# Substitutions in a minibinder for a STAS domain-containing protein

Our target is a STAS domain-containing protein from Bacteroidales.

Target sequence: MDNQFTVQQDGNMLSIVLGEQLTTNNAPALMEELNQYKGKGIEKVVFDATKLAYIASSGIRTIIFAKQKLGGNPVIEFVNCGADIRSVFEMTGLQNYISFVSK

Starting minibinder: SKKELTEEDALKFALYIFEYIVKDEDFSFEEAYELVKEIVIDLFDDDDIKKKIEKRLNSPEFKKKLRKLYDKIQKRKKNN

Co-folded model of the target and the binder:
Amino acid sequence: MDNQFTVQQDGNMLSIVLGEQLTTNNAPALMEELNQYKGKGIEKVVFDATKLAYIASSGIRTIIFAKQKLGGNPVIEFVNCGADIRSVFEMTGLQNYISFVSK
Amino acid sequence: SKKELTEEDALKFALYIFEYIVKDEDFSFEEAYELVKEIVIDLFDDDDIKKKIEKRLNSPEFKKKLRKLYDKIQKRKKNN
């Protein structure tokens, strides 16, 4: 399973490309990288979820970290999120903190 | 716009998130309980609200409720 990710800053936006999973195998590393952007005026975080097929509790924590701990109350977007992943956010009630975008 | 969430909303989120992660992952009760508290408290911005929610999530009554749910879920896992 592809568990790679990339993080790029474009001004006040973080662009994150996810692989096939966000789990204990890679979420701690992503959270550690996101921590470097704490307090840097990030206003939007875009998760490209085109490949994303699995998200575990550690992935949920990472998304909440982006929303609540970076500062600035950024907009959180998930791009091309599949139905199964979207269902996770809906079942946990977290869809109210996330915008879903199709490209 | 800013969403107003209540203490009771937090307890509902805690139940839903707890059930999801226990069904999907192999956590001990204590691991799942601590993780859910972190997730739910982090959903709120207001420090006064966070303190009230933390008290509710830490209560023996709520912990016992989650333990009953944990045991029920684990029993279902064995039967599948």

None of these binders has been made or assayed, so every structure and outcome is a computed prediction.

## p.Asp24Arg

We begin in the binder's first helix with p.Asp24Arg, which is predicted to be harmless. Asp24 grazes target Ile55, and the arginine grazes target Tyr54 instead, while binder Tyr20 loses touch with target Met91. Reversing the charge brings no clear gain, so the starting sequence remains our working design.

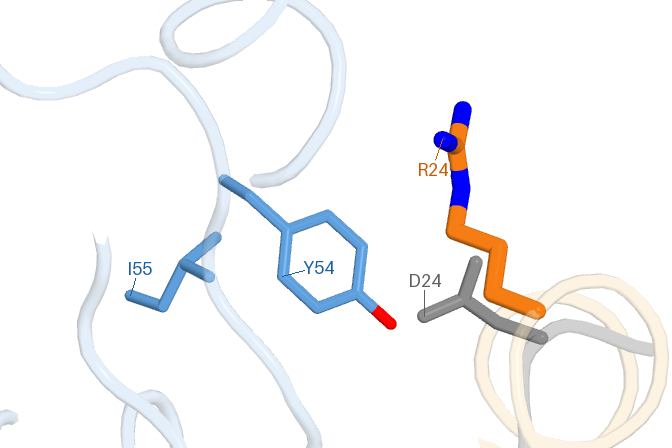
Here is p.Asp24Arg by Tyr54 and Ile55, with the old side chain gray, the new one orange and target residues blue. Dashes in these pictures mark polar contacts in a single prediction; some don't hold up in repeat predictions, and the text doesn't count them.

## p.Phe13Tyr + p.Ile21Leu + p.Glu25Tyr

The mutant p.Phe13Tyr + p.Ile21Leu + p.Glu25Tyr underperforms in silico and is dropped. Originally, binder Phe13 rests on target Gly93 and binder Ile21 on target Ser57, which also hydrogen-bonds to the binder's loop residue Glu25. The mutant cannot be placed reliably, so we cannot tell which change matters.

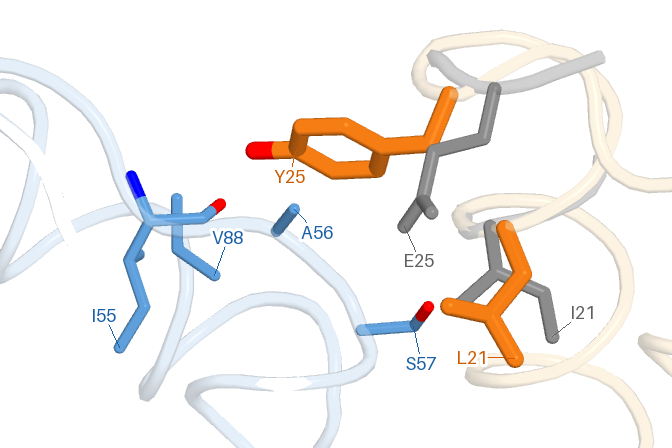
Overlaid on the earlier pose, p.Glu25Tyr and p.Ile21Leu appear with target Ile55, Ala56, Ser57 and Val88.

## p.Tyr16Arg + p.Lys23Arg

In the first helix, p.Tyr16Arg + p.Lys23Arg is predicted to stabilize the complex greatly. Tyr16 simply lies against target Thr92. Arg16 keeps that contact and hydrogen-bonds to the backbone of target Glu90 and Met91, a natural job for a long side chain tipped with donors. Arg23 only brushes Met91, so Arg16 seems the likelier contributor, although the pair is not separated here. We carry both forward.

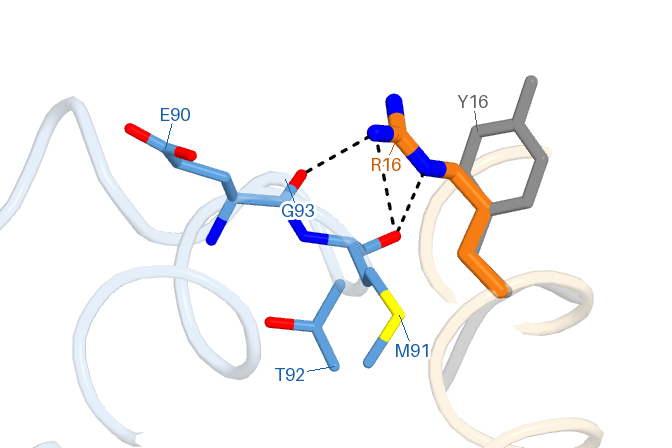
We see p.Tyr16Arg beside target Glu90, Met91, Thr92 and Gly93.

## p.Phe13Arg + p.Arg16Ile + p.Phe27Leu

Now take p.Phe13Arg + p.Arg16Ile + p.Phe27Leu, which is predicted to be very damaging. Isoleucine cannot donate Arg16's side-chain hydrogen bonds, and the replaced phenylalanines had touched target Gly93 and, faintly, Ser57. No trustworthy arrangement emerges to apportion the blame, and we discard the mutant.

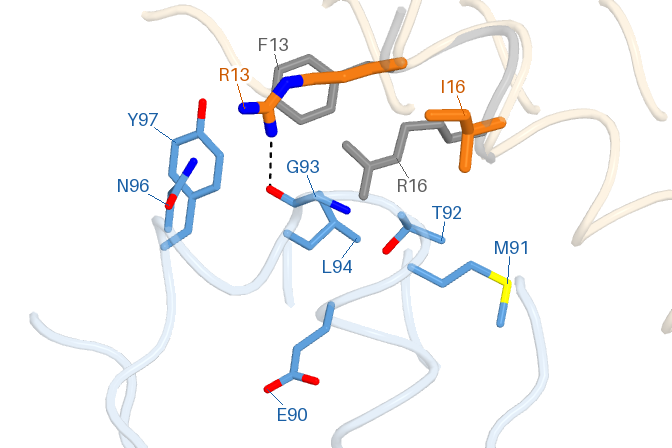
Target residues including Glu90, Thr92 and Gly93 accompany p.Phe13Arg and p.Arg16Ile.

## p.Arg16Ile + p.Asp42Ala + p.Gln74Val

With p.Arg16Ile + p.Asp42Ala + p.Gln74Val, the binder is far inferior by the score, and the working design stands. Besides Arg16, we lose Asp42 in the second helix, whose carboxylate pairs with target Lys69. Binder Gln74 has no lasting target contact. The missing polar interactions may be responsible, but the mutant's placement is too uncertain to say.

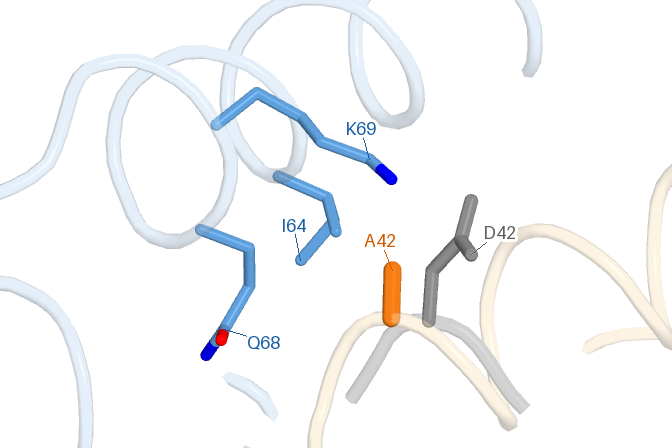
This view shows p.Asp42Ala with target Ile64, Gln68 and Lys69.

## p.Asp45Ala

The loop substitution p.Asp45Ala is predicted to be tolerated. A faint contact with target Gln68 disappears, and binder Arg23 settles against target Met91. This carboxylate appears dispensable, but removing it offers no advantage, so Asp45 stays.

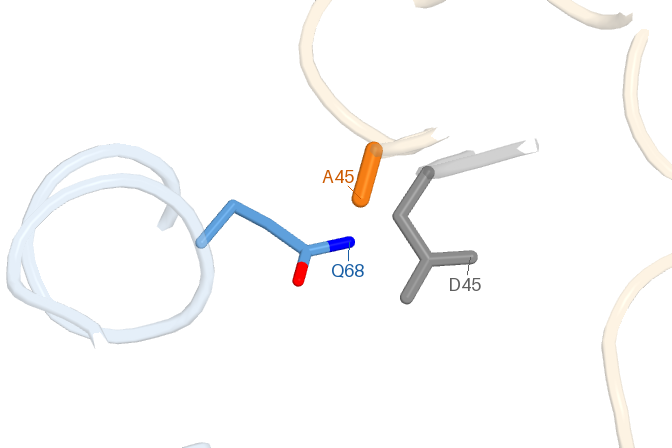
Target Gln68 is drawn with p.Asp45Ala.

## p.Tyr20Arg

Back in the first helix, p.Tyr20Arg is predicted to destabilize the complex. The tyrosine lies against target Ile60, Val88, Met91 and Thr92. Arginine preserves a hydrogen bond to the backbone of target Ile55, but of that packing only Val88 remains, and binder Arg16 loses its backbone partners. A charge probably suits this largely hydrophobic patch poorly. We keep Tyr20.

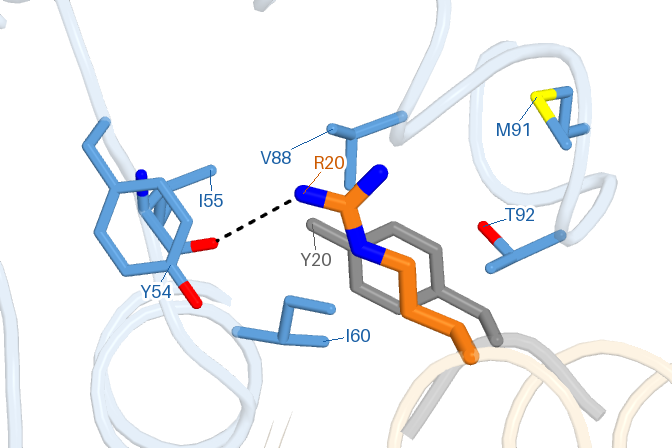
Around p.Tyr20Arg are target Tyr54, Ile55, Ile60, Val88, Met91 and Thr92.

## p.Leu35Trp + p.Ile39Val

On the second helix, p.Leu35Trp + p.Ile39Val is predicted to be harmful and is set aside. Both positions still meet target Arg61, and tryptophan also reaches target Ser57. However, binder Arg16 loses its hydrogen bonds and binder Leu43 leaves target Leu94. Reshaping this face may disturb the fit farther away.

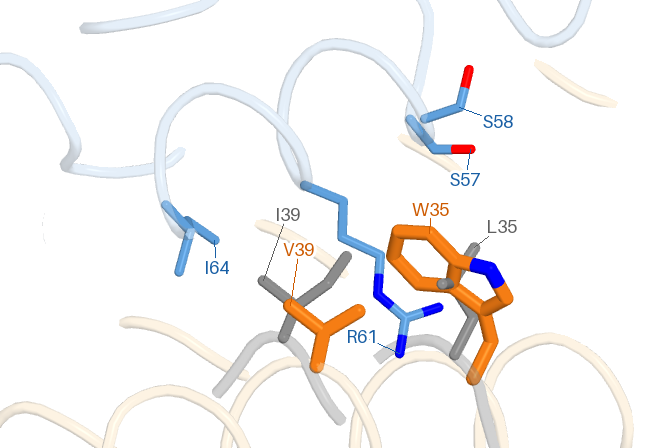
We view p.Leu35Trp and p.Ile39Val with target Ser57, Ser58, Arg61 and Ile64.

## p.Leu5Arg

Near the binder's amino terminus, p.Leu5Arg performs about equally in silico. Leucine only skims target Tyr97, and arginine finds no regular partner, so little seems to be at stake. The working design is unchanged.

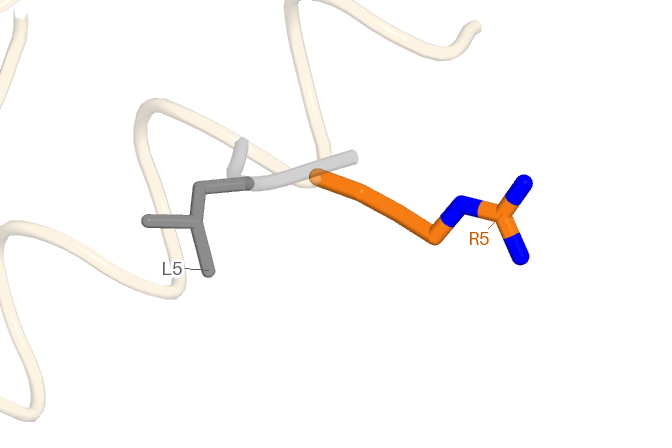
For p.Leu5Arg, the old binder is overlaid on the new pose, with no target residue near enough to draw.

## p.Glu25Tyr

On its own, p.Glu25Tyr is predicted to destabilize the complex severely. Glu25 hydrogen-bonds to the backbone and side chain of target Ser57, and with tyrosine no dependable binding mode appears. A carboxylate can accept bonds from an amide and a hydroxyl together, which a bulky phenol presumably cannot reproduce here. Glu25 stays.

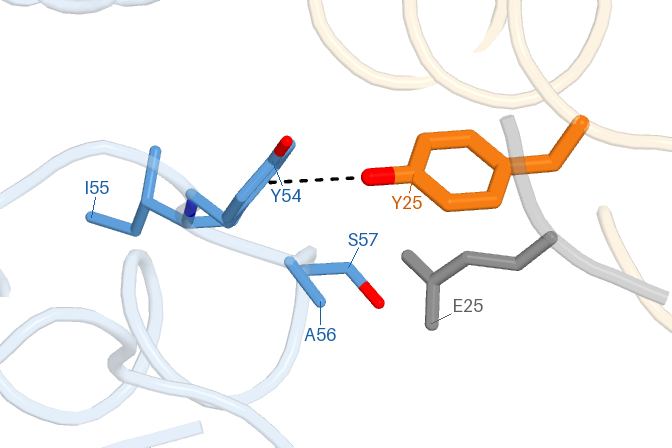
Target Tyr54, Ile55, Ala56 and Ser57 frame p.Glu25Tyr.

## p.Arg16Ile

The single substitution p.Arg16Ile underperforms badly in silico, so we retain arginine. The mutant has no credible placement, and its short, nonpolar side chain has no means of hydrogen-bonding to the backbone of target Glu90 and Met91. This substitution could therefore account for both earlier setbacks that include it, though that does not clear its companions.

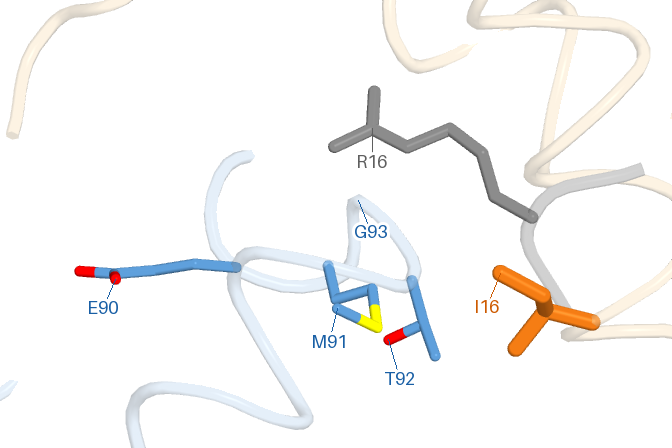
Here p.Arg16Ile appears with target Glu90 through Gly93.

## p.Phe27Asn

In the loop after the first helix, p.Phe27Asn is inferior by the score and is not kept. Phenylalanine lightly touches target Ser57, asparagine has no persistent contact, and binder Leu5 gains packing with target Tyr97. These contacts do not explain the decline; perhaps the ring supports the binder's own fold.

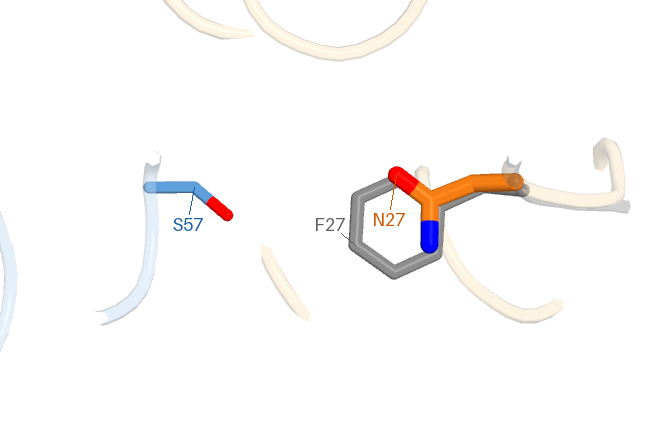
Target Ser57 is shown alongside p.Phe27Asn.

## p.Phe13Gln

Next comes p.Phe13Gln in the first helix, predicted to be helpful. Where phenylalanine merely leans on target Gly93, glutamine hydrogen-bonds to the backbone of target Thr92 and Gly93. This stretch of backbone seems to reward a well-placed polar partner. Gln13 joins the working design.

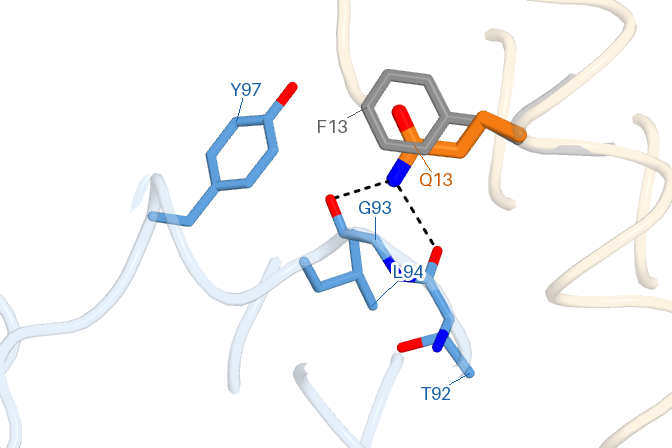
We see p.Phe13Gln with target Thr92, Gly93, Leu94 and Tyr97.

## p.Arg16Ile + p.Tyr20Phe + p.Leu35Val

Together, p.Arg16Ile + p.Tyr20Phe + p.Leu35Val are predicted to be damaging, and we adopt none. Ile16 touches target Thr92 but lacks arginine's hydrogen bonds, and binder Gln13 loses its bond to target Gly93. Phe20 preserves the ring's packing, while Val35 only grazes target Arg61. Given its result alone, Ile16 is the leading suspect.

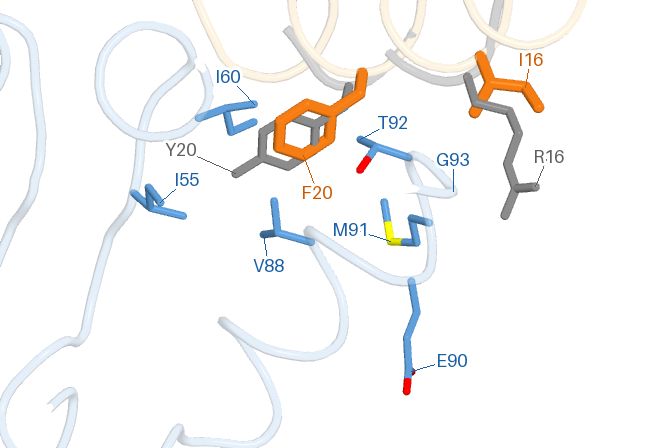
Both p.Tyr20Phe and p.Arg16Ile are shown among target residues including Ile60, Val88, Met91 and Thr92.

## p.Arg16Gln

What about p.Arg16Gln? It is predicted to be harmless. Glutamine stays against target Thr92, yet the hydrogen bonds to target Glu90 and Met91 vanish, so those bonds are not always essential. Perhaps a polar, flexible side chain suffices now that binder Gln13 engages the neighbouring backbone. With nothing gained, Arg16 remains.

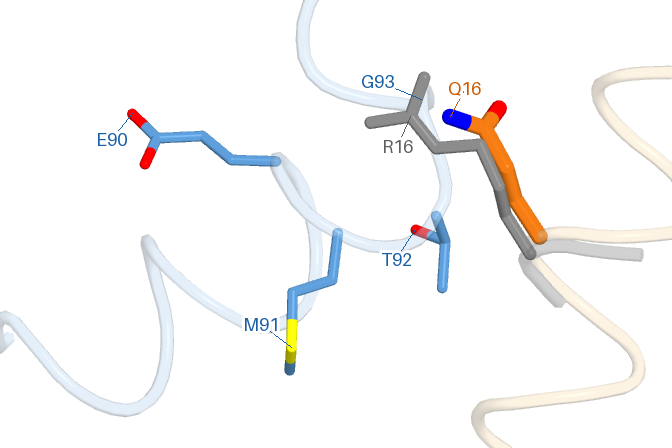
Target Glu90 through Gly93 are drawn around p.Arg16Gln.

## p.Lys3Val + p.Asp24Arg

The pair p.Lys3Val + p.Asp24Arg outperforms the working design in silico and replaces it. Unlike lysine, Val3 in the terminal loop nestles against target Asn96 and Tyr97, while Arg24 hydrogen-bonds to the backbone of target Ile55. Binder Ile17 shifts from target Thr92 to Leu94, and binder Gln13 releases target Gly93. Recall that p.Asp24Arg alone is neutral in the starting design: the gain may come from valine, from arginine's changed surroundings, or from both.

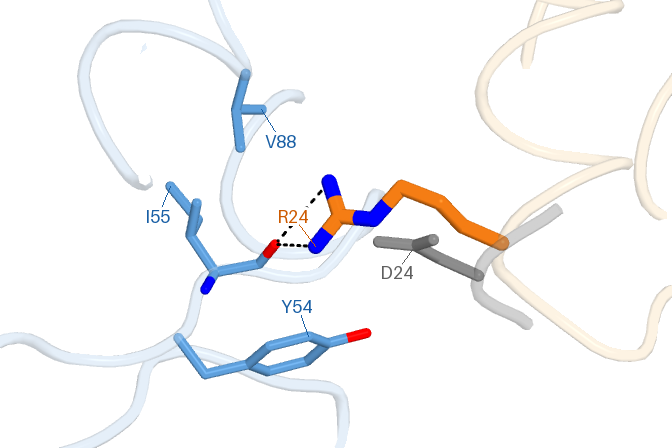
This view places p.Asp24Arg with target Tyr54, Ile55 and Val88.

## p.Tyr20Val + p.Glu34Asp + p.Leu35Ala

Shortening side chains with p.Tyr20Val + p.Glu34Asp + p.Leu35Ala gives a mutant that is superior by the score. Val20 retains target Met91 and Thr92, while binder Arg24 takes over target Val88. Asp34 makes no stable target contact, and Ala35 just brushes target Ser57. Binder Ile17 regains target Thr92 and binder Ile39 reaches target Ile60, although binder Asp42 loses its polar links to target Gln68 and Lys69. Smaller residues may let their neighbours fit more closely, but no single substitution can claim the credit. All three go forward.

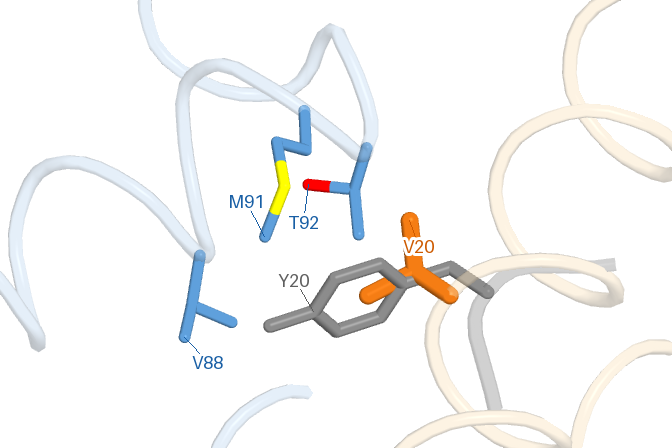
Target Val88, Met91 and Thr92 appear with p.Tyr20Val.

## p.Leu5Ile + p.Ile17Asn + p.Phe44Val

The combination p.Leu5Ile + p.Ile17Asn + p.Phe44Val is predicted to be highly harmful and is rejected. In the working design, Leu5 skims target Tyr97, Ile17 sits against target Thr92 and Leu94, and the backbone of Phe44 bonds to target Lys69. Making position 17 polar plausibly costs hydrophobic packing, but there is no reliable mutant complex to check.

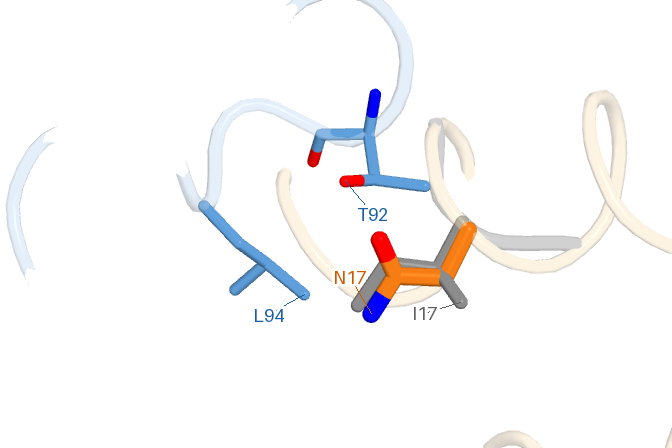
Laid onto the earlier pose, p.Ile17Asn is shown with target Thr92 and Leu94.

## p.Ile17Asn + p.Asp42Ala + p.Leu69Ile

With p.Ile17Asn + p.Asp42Ala + p.Leu69Ile, the binder underperforms by a wide margin in silico. Asn17 hydrogen-bonds to the backbone of target Thr92 but gives up target Leu94, and Ala42 forfeits the salt bridge that aspartate now makes with target Arg61. Binder position 69 has no sustained target contact either way. The binder shifts, and its Gln13 and Arg16 lose their hold on Thr92. The new contacts apparently cannot repay these losses, so the working design stands.

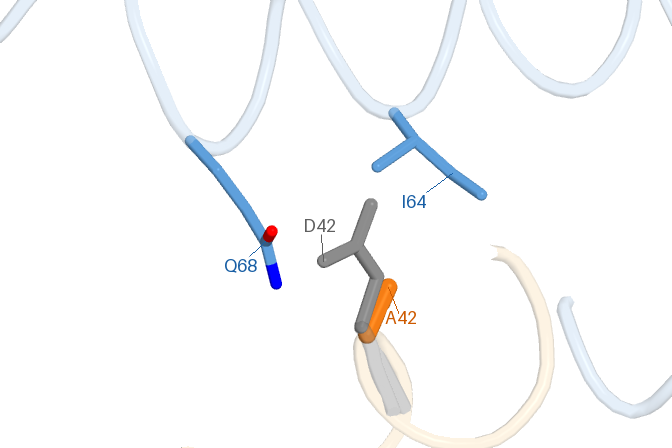
With the old binder overlaid on the new pose, p.Asp42Ala appears beside target Ile64 and Gln68.

## What this target wants from a binder

The best design overall carries p.Lys3Val + p.Phe13Gln + p.Tyr16Arg + p.Tyr20Val + p.Lys23Arg + p.Asp24Arg + p.Glu34Asp + p.Leu35Ala. It far outperforms the start in silico, and its interface is modelled with confidence.

Final sequence: SKVELTEEDALKQALRIFEVIVRREDFSFEEAYDAVKEIVIDLFDDDDIKKKIEKRLNSPEFKKKLRKLYDKIQKRKKNN

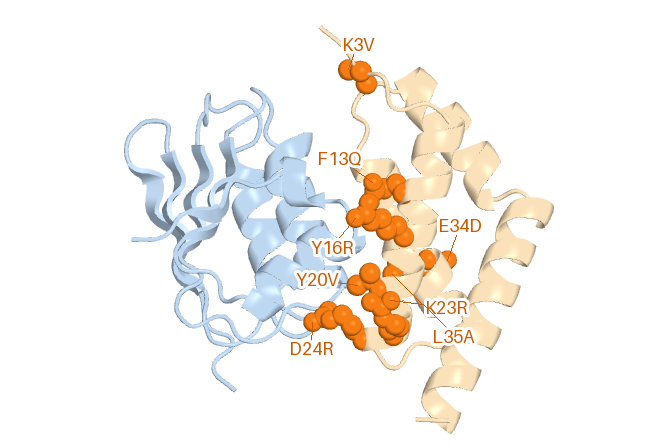
The whole final complex has the target pale blue, the binder pale orange and side chains that differ from the start as orange spheres.

The predictions favor polar partners for the target's backbone. Binder Gln13 and Arg16 serve the stretch from target Glu90 to Thr92, with glutamine tolerated at 16 when Gln13 is present. Binder Arg24 reaches target Ile55, and the carboxylate of binder Glu25 holds target Ser57.

Alongside these, the favored design offers hydrophobic packing: binder Ile17 on target Leu94, Val20 on target Met91, Ile39 on target Ile60, and Leu43 on target Ile64, Leu94 and Tyr97. Position 20 needs no ring, at least with the accompanying substitutions. The binder's acidic Glu38 and Asp42 complement target Arg61.

The predictions argue most directly against isoleucine at binder position 16, arginine at 20, tyrosine at 25 and asparagine at 27. Asparagine at 17, alanine at 42 and tryptophan at 35 also look unwise, though we see them only in combinations.